User: The target is a cupin domain protein from Micrococcales, annotated as (S)-ureidoglycine aminohydrolase: MAHTETPAHLAAGAVTDTLALELPLEQLPAEEVRAGAPRAGATDIDAGPGLELGVWEMTEGTAVDVEADECFVVLRGSATVTIFSDGDEPDAVLELGPGSLGRLAAGMRTEWVIHEDLRKVYILPVG

The starting minibinder is: EELEAMLERLRSMSEEERRKFFNKVKRYKYSIYRAKGEEKEKGRKRYLLFWKVVMLYYEERKEKQ

This is the structural model for those sequences.
Amino acid sequence: MAHTETPAHLAAGAVTDTLALELPLEQLPAEEVRAGAPRAGATDIDAGPGLELGVWEMTEGTAVDVEADECFVVLRGSATVTIFSDGDEPDAVLELGPGSLGRLAAGMRTEWVIHEDLRKVYILPVG
Amino acid sequence: EELEAMLERLRSMSEEERRKFFNKVKRYKYSIYRAKGEEKEKGRKRYLLFWKVVMLYYEERKEKQ
């Protein structure tokens, strides 16, 4: 029995309700967690070549990550994201809520403090 | 051993190679959420190794400034 789910296909001319997508959530590995017991999940949406598109959700709690070049739009929830400086500059702090359009760059080290379960659409370059 | 080898690989990359590497790793992390069983556990372990290596890489660069 195959254990890898095929990404949902989004045909040209179609729409999907990203808020209604079912996302199985799982406990984040302890090494990534800094507070609480957040769960997270993601699913890809196959919309053709050239990009990785998907939906991600994380429940209340705090976790760290290393980012890619990514744009995202927050659909629901709220978070405070810290981007740690690797130089003399102060850390950047982002306050996210529904409608926030964000951009992350490869190598950014981040801390996500989720205040209300947050769901986002993400877009990454392919290649 | 694997950690040190991966760290050395990261040190030797150009900025463009490192950017592409980080993008590949994040796509991999997103895919792990959909994986099941042994593949998920293997993927989680590999991502945590990458995460640790990246933290060490940037920590040493910060110290050299």
């Amino acid at each position: 029995m195959a254990h890898t789910e095929t990404p949902a296909h989004l045909a040209a001319g179609a729409v999907t309700d990203t808020l209604a997508l079912e996302l199985p959530l799982e406990q984040l590995p302890a090494e990534e967690v800094r507070a609480g017991a957040p769960r997270a999940g993601a699913t890809d949406i196959d919309a053709g070549p050239g990009l990785e598109l998907g939906v991600w959700e994380m429940t209340e709690g705090t976790a760290v990550d290393v980012e890619a070049d990514e744009c995202f739009v927050v659909l629901r929830g709220s978070a405070t994201v810290t981007i740690f400086s690797d130089g003399d500059e102060p850390d950047a702090v982002l306050e996210l809520g529904p409608g926030s359009l964000g951009r992350l760059a490869a190598g950014m080290r981040t801390e996500w403090v989720i205040h209300e379960d947050l769901r986002k659409v993400y877009i990454l370059p392919v290649g | 051993e694997e950690l040190e080898a991966m760290l050395e690989r990261l040190r030797s990359m150009s900025e463009e190679e490192r950017r592409k590497f980080f993008n590949k790793v994040k796509r991999y992390k997103y895919s792990i959420y959909r994986a099941k069983g042994e593949e998920k556990e293997k993927g989680r372990k590999r991502y945590l190794l990458f995460w640790k290596v990246v933290m060490l890489y940037y920590e040493e660069r910060k110290e050299k400034q």

Where do they meet?

Expert: The binder's second and third helices cover target strands and loops, where Trp56 and Val66 lie among acidic residues. All structures and substitution effects here are computational predictions, not measurements.

User: What does p.Phe22Tyr/p.Lys62Ala do to the binder?

Expert: It ranks worse, so the start remains the working design. Binder Tyr22 keeps the contacts with target Ala106 and Gly107, and position 62 only grazes the target either way. The contacts don't explain the drop.

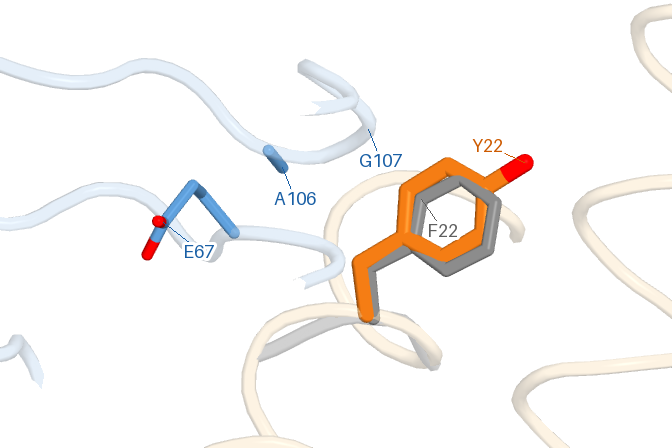
Binder p.Phe22Tyr, old side chain gray and new orange, beside target Glu67, Ala106 and Gly107 in blue. The close-ups each come from a single predicted structure, whose polar contacts are dashed; the text goes by what most predictions agree on, which may be fewer bonds.

User: And p.Phe22Asn/p.Leu48Phe?

Expert: This trial scores below the start. Binder Asn22 loses target Gly107, and binder Phe48 touches target Glu31 but no longer Pro29 or Glu32. Poorer packing at either spot could be responsible.

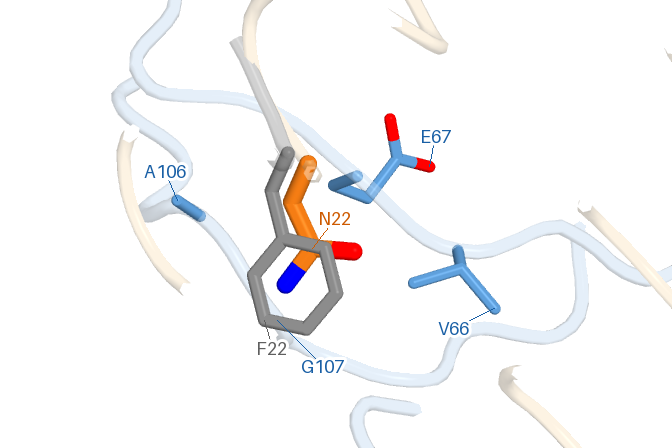
Binder p.Phe22Asn beside target Val66, Ala106 and Gly107.

User: What about p.Val25Lys/p.Tyr33Phe/p.Arg34Gln/p.Tyr58Arg?

Expert: It ranks better and becomes the working design. Binder Lys25 and Arg58 add salt bridges to target Asp65 and Asp86, respectively. Binder Phe33 gives up a hydrogen bond to target Trp56 but reaches Glu26 and Leu28, while binder Gln34 trades a salt bridge with target Asp44 for hydrogen bonds to its side chain and backbone. The new cations plausibly suit this acidic surface, though no substitution can be credited alone.

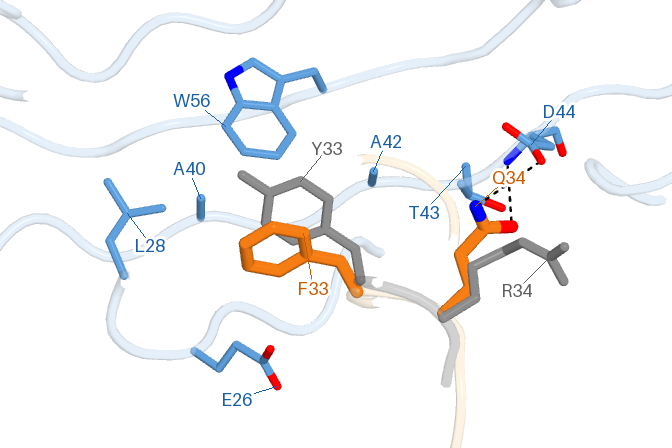
Binder p.Tyr33Phe/p.Arg34Gln among target Glu26, Leu28, Asp44 and Trp56.

User: How does p.Gln34Ser/p.Val54Ala fare?

Expert: It ranks far worse than the working design. Binder Ser34 loses glutamine's contacts with target Ala42, Thr43 and Asp44, whereas binder Ala54 still meets target Val66. Serine is probably too short to reach.

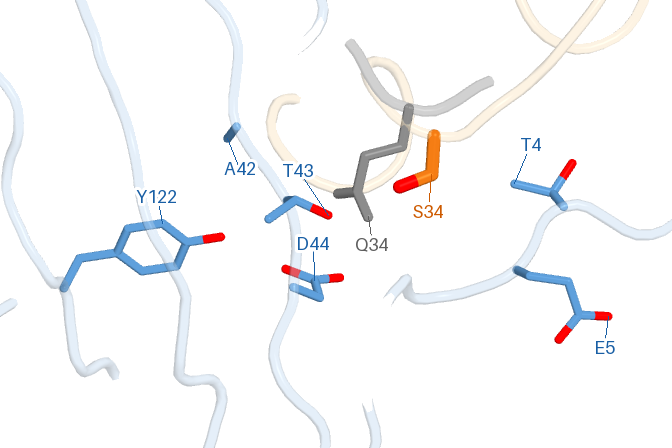
Binder p.Gln34Ser near target Ala42, Thr43 and Asp44.

User: And p.Tyr30Phe/p.Leu48Thr?

Expert: The pair is predicted to be harmful. Without its hydroxyl, binder residue 30 cannot hydrogen-bond to target Glu70 and Lys120. Binder Thr48 also leaves target Pro29 and only brushes Glu31, so either loss may matter.

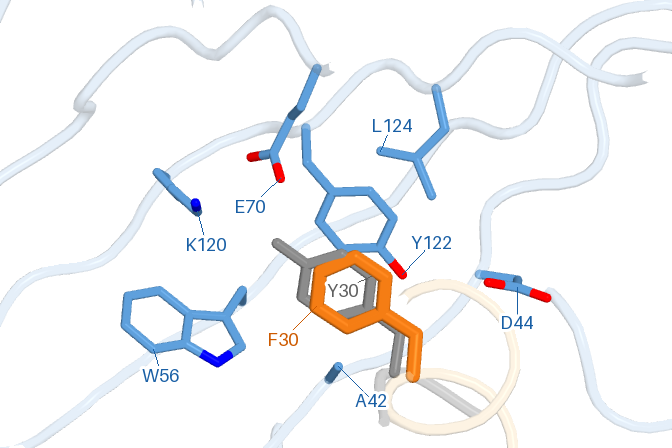
Binder p.Tyr30Phe among target Trp56, Glu70, Lys120 and Tyr122.

User: What happens with p.Lys26Ile/p.Arg58Ile?

Expert: It scores far below the working design. Binder residue 26 loses its salt bridges to target Glu67 and Glu70. Binder Ile58 retains arginine's packing partners but lacks the bridge to target Asp86 and the hydrogen bond to the Gly107 backbone. Packing alone apparently cannot replace these polar contacts.

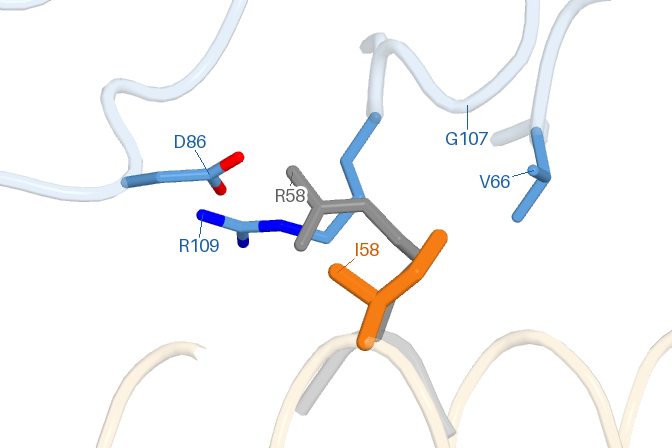
Binder p.Arg58Ile beside target Val66, Asp86, Gly107 and Arg109.

User: And p.Lys26Val/p.Lys52Ser?

Expert: It ranks about the same and is not kept. Binder Val26 rests against target Glu67 and Ala68 without salt bridges, and binder position 52 has no lasting contact before or after. The lost bridges seem dispensable, which points to binder Arg58 as the costlier loss in the previous trial.

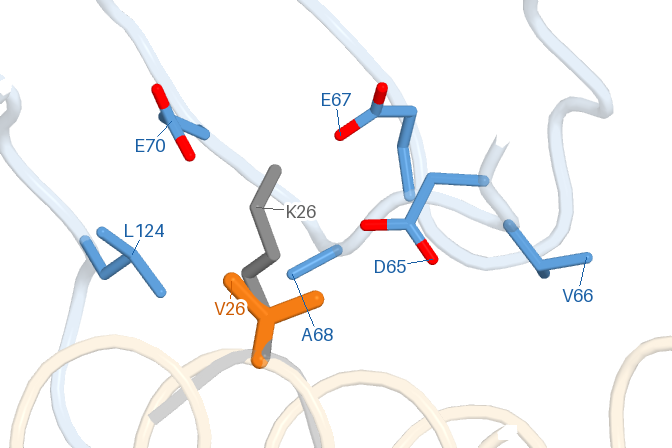
Binder p.Lys26Val near target Glu67, Ala68 and Glu70.

User: What about p.Phe33Arg/p.Arg44Asn?

Expert: This is predicted to be very harmful. Binder Phe33 lies across target Leu28, Ala40, Gly41, Ala42 and Trp56; arginine exchanges that packing for a salt bridge to target Glu26 and a hydrogen bond to the Ala40 backbone. Binder Asn44, meanwhile, loses that position's bridge to target Glu26. The largely nonpolar patch likely prefers a ring, though both substitutions may contribute.

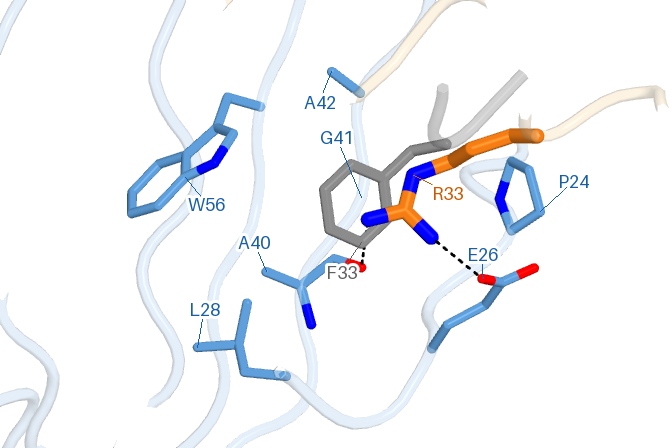
Binder p.Phe33Arg among target Glu26, Leu28, Ala40 and Trp56.

User: How does p.Asn23Asp/p.Tyr30Phe do?

Expert: It ranks far worse. Binder Asp23 loses asparagine's hydrogen bonds to target Asp69, whose like charge may repel it. Binder Phe30 again lacks the bonds to target Glu70 and Lys120.

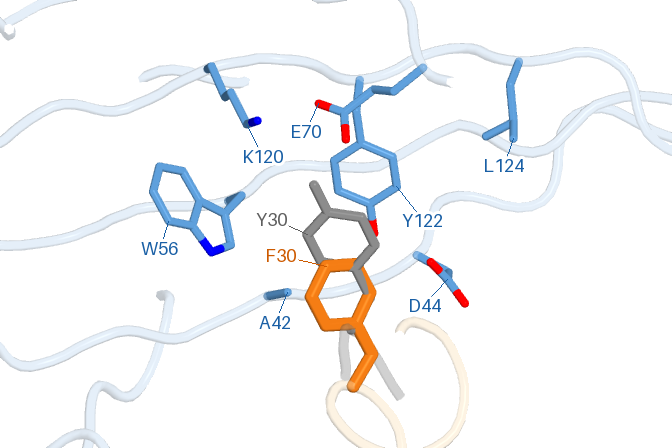
Binder p.Tyr30Phe beside target Trp56, Glu70 and Lys120.

User: And p.Lys26Ala/p.Gln65Asn?

Expert: The pair is predicted to be harmless, with no gain, so the working design stands. Binder Ala26 gives up the bridges to target Glu67 and Glu70, again suggesting they add little. Binder residue 65 loses only a glancing contact with target Asp86.

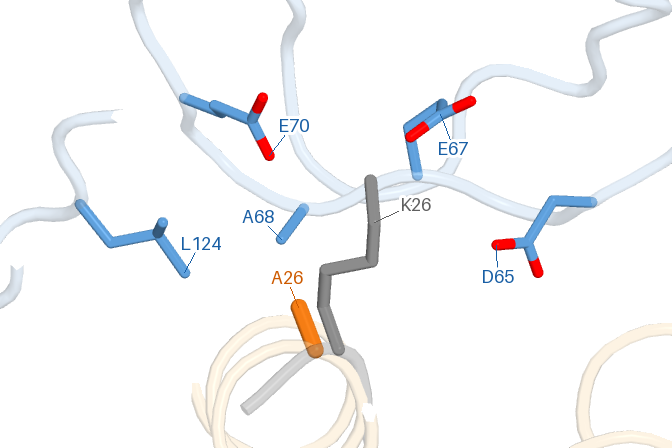
Binder p.Lys26Ala near target Glu67, Ala68 and Glu70.

User: What does p.Lys25Asn/p.Lys62Arg do?

Expert: It scores below the working design. Binder Asn25 loses both the salt bridge to target Asp65 and the hydrogen bond to the Val66 backbone, the likelier cause. Binder Arg62 touches target Asp86 but, like lysine, holds a positive charge near target Arg109.

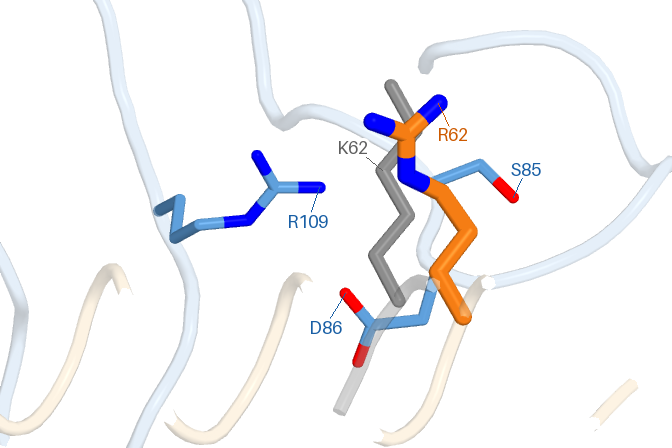
Binder p.Lys62Arg beside target Ser85, Asp86 and Arg109.

User: And p.Trp51Phe/p.Val54Ala?

Expert: This trial scores above the working design and replaces it. Binder Phe51 keeps tryptophan's packing against target Glu31, Glu32 and Val64, without the hydrogen bond to Asp65. Target Val66 still meets binder residue 54 and now packs against binder Lys25 and Met55 too. Smaller side chains may let the helices settle more snugly.

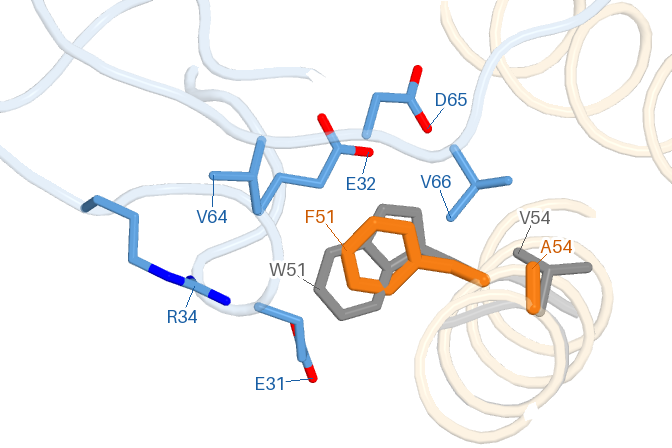
Binder p.Trp51Phe/p.Val54Ala among target Glu31, Glu32, Val64 and Val66.

User: What about p.Glu2Thr/p.Lys62Ala?

Expert: It is predicted to be helpful, and both substitutions are carried forward. Binder position 2 makes no lasting contact either way. Binder Ala62 touches target Asp86 and removes a positive charge beside target Arg109, plausibly easing repulsion. The starting design lacks that close approach of charges, which may be why the earlier trial containing p.Lys62Ala shows no benefit.

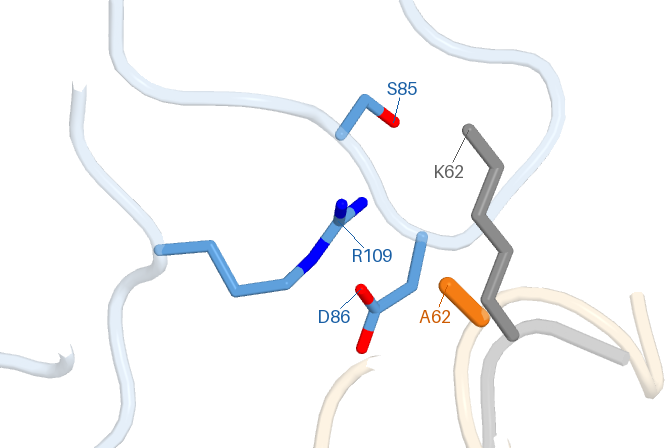
Binder p.Lys62Ala beside target Ser85, Asp86 and Arg109.

User: How does p.Met55Tyr/p.Ala62Tyr fare?

Expert: It ranks worse. Binder Tyr55 keeps target Val64 and Val66 and adds a hydrogen bond to Arg109, while binder Tyr62 leaves target Asp86 for Phe84, Ser85, Asp91 and Arg109. These added contacts offer no clear reason for the decline.

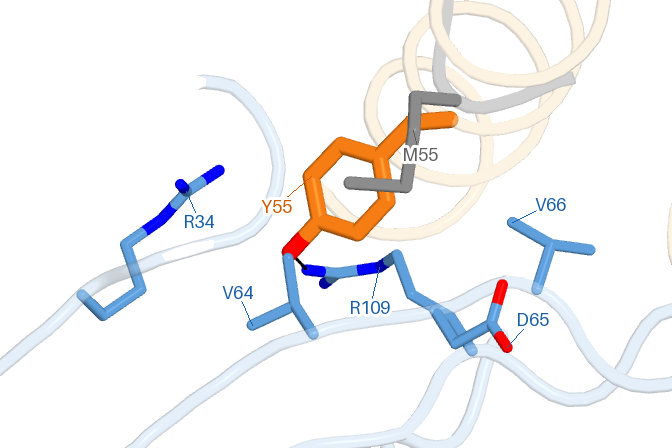
Binder p.Met55Tyr near target Val64, Val66 and Arg109.

User: And p.Met6Val/p.Phe22Tyr?

Expert: It scores about level with the working design, which stays. Binder position 6 is off the interface, and binder Tyr22 covers target Val66, Ala106 and Gly107 just as phenylalanine does.

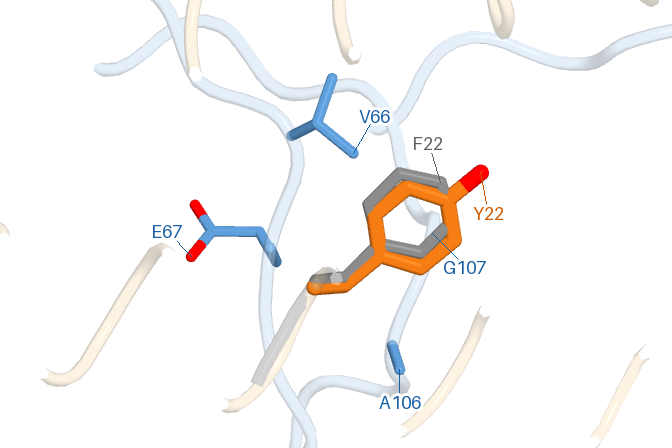
Binder p.Phe22Tyr beside target Val66, Ala106 and Gly107.

User: What about p.Arg19Val/p.Lys25Met/p.Lys29Tyr/p.Tyr47Arg?

Expert: It ranks far worse, and the binder sits differently on the target. Salt bridges vanish from binder position 19 to target Asp69, from 25 to Asp65, and from 29 to Glu32 and Asp65. Binder residue 47 leaves target Glu32 to pair with Asp65, apparently too little compensation. With the whole binder shifted, individual effects cannot be separated.

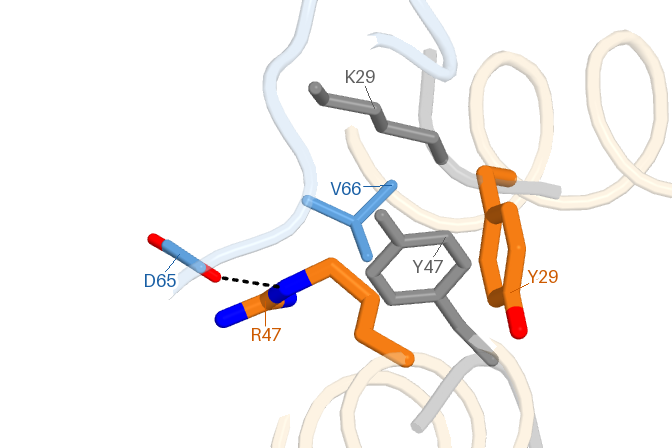
Binder p.Lys29Tyr/p.Tyr47Arg near target Asp65 and Val66, with the old binder overlaid on the new pose.

User: Which design is best overall?

Expert: The working design, carrying p.Glu2Thr/p.Val25Lys/p.Tyr33Phe/p.Arg34Gln/p.Trp51Phe/p.Val54Ala/p.Tyr58Arg/p.Lys62Ala, ranks far better than the start and has a confidently predicted interface. Its sequence is: ETLEAMLERLRSMSEEERRKFFNKKKRYKYSIFQAKGEEKEKGRKRYLLFFKVAMLYREERAEKQ

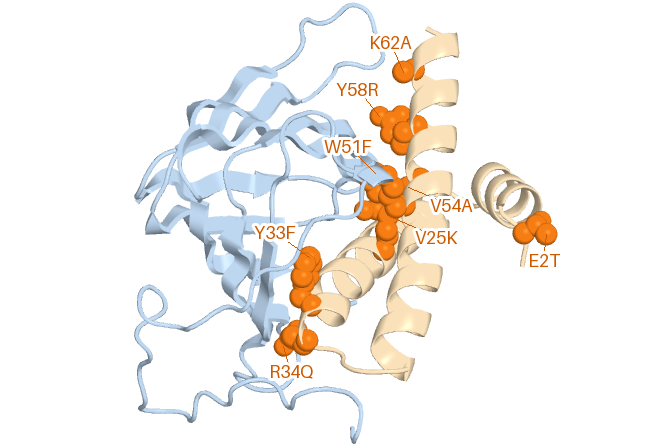
The final complex, target pale blue and binder pale orange, with side chains that differ from the start as orange spheres.

User: What does this target want from a binder?

Expert: Since substitutions come in groups, each position's role is an inference. The predictions favor cations facing the target's acids: binder Arg19 at target Asp69, binder Lys25 and Lys29 at target Asp65, and binder Arg58 at target Asp86. They also favor neutral hydrogen-bonding side chains, with binder Asn23, Tyr30 and Gln34 reaching target Asp69, Glu70 and Asp44, respectively.

For packing, they favor aromatic rings at binder positions 22 and 33, leucine at 48, and Phe51 together with Ala54. Alanine suits position 62 in the later designs, and position 26 tolerates valine or alanine despite lysine's salt bridges.

They disfavor stripping the key cations, shortening binder Gln34, removing the Tyr30 hydroxyl, placing an acid at 23 or arginine at 33, and pairing tyrosines at 55 and 62.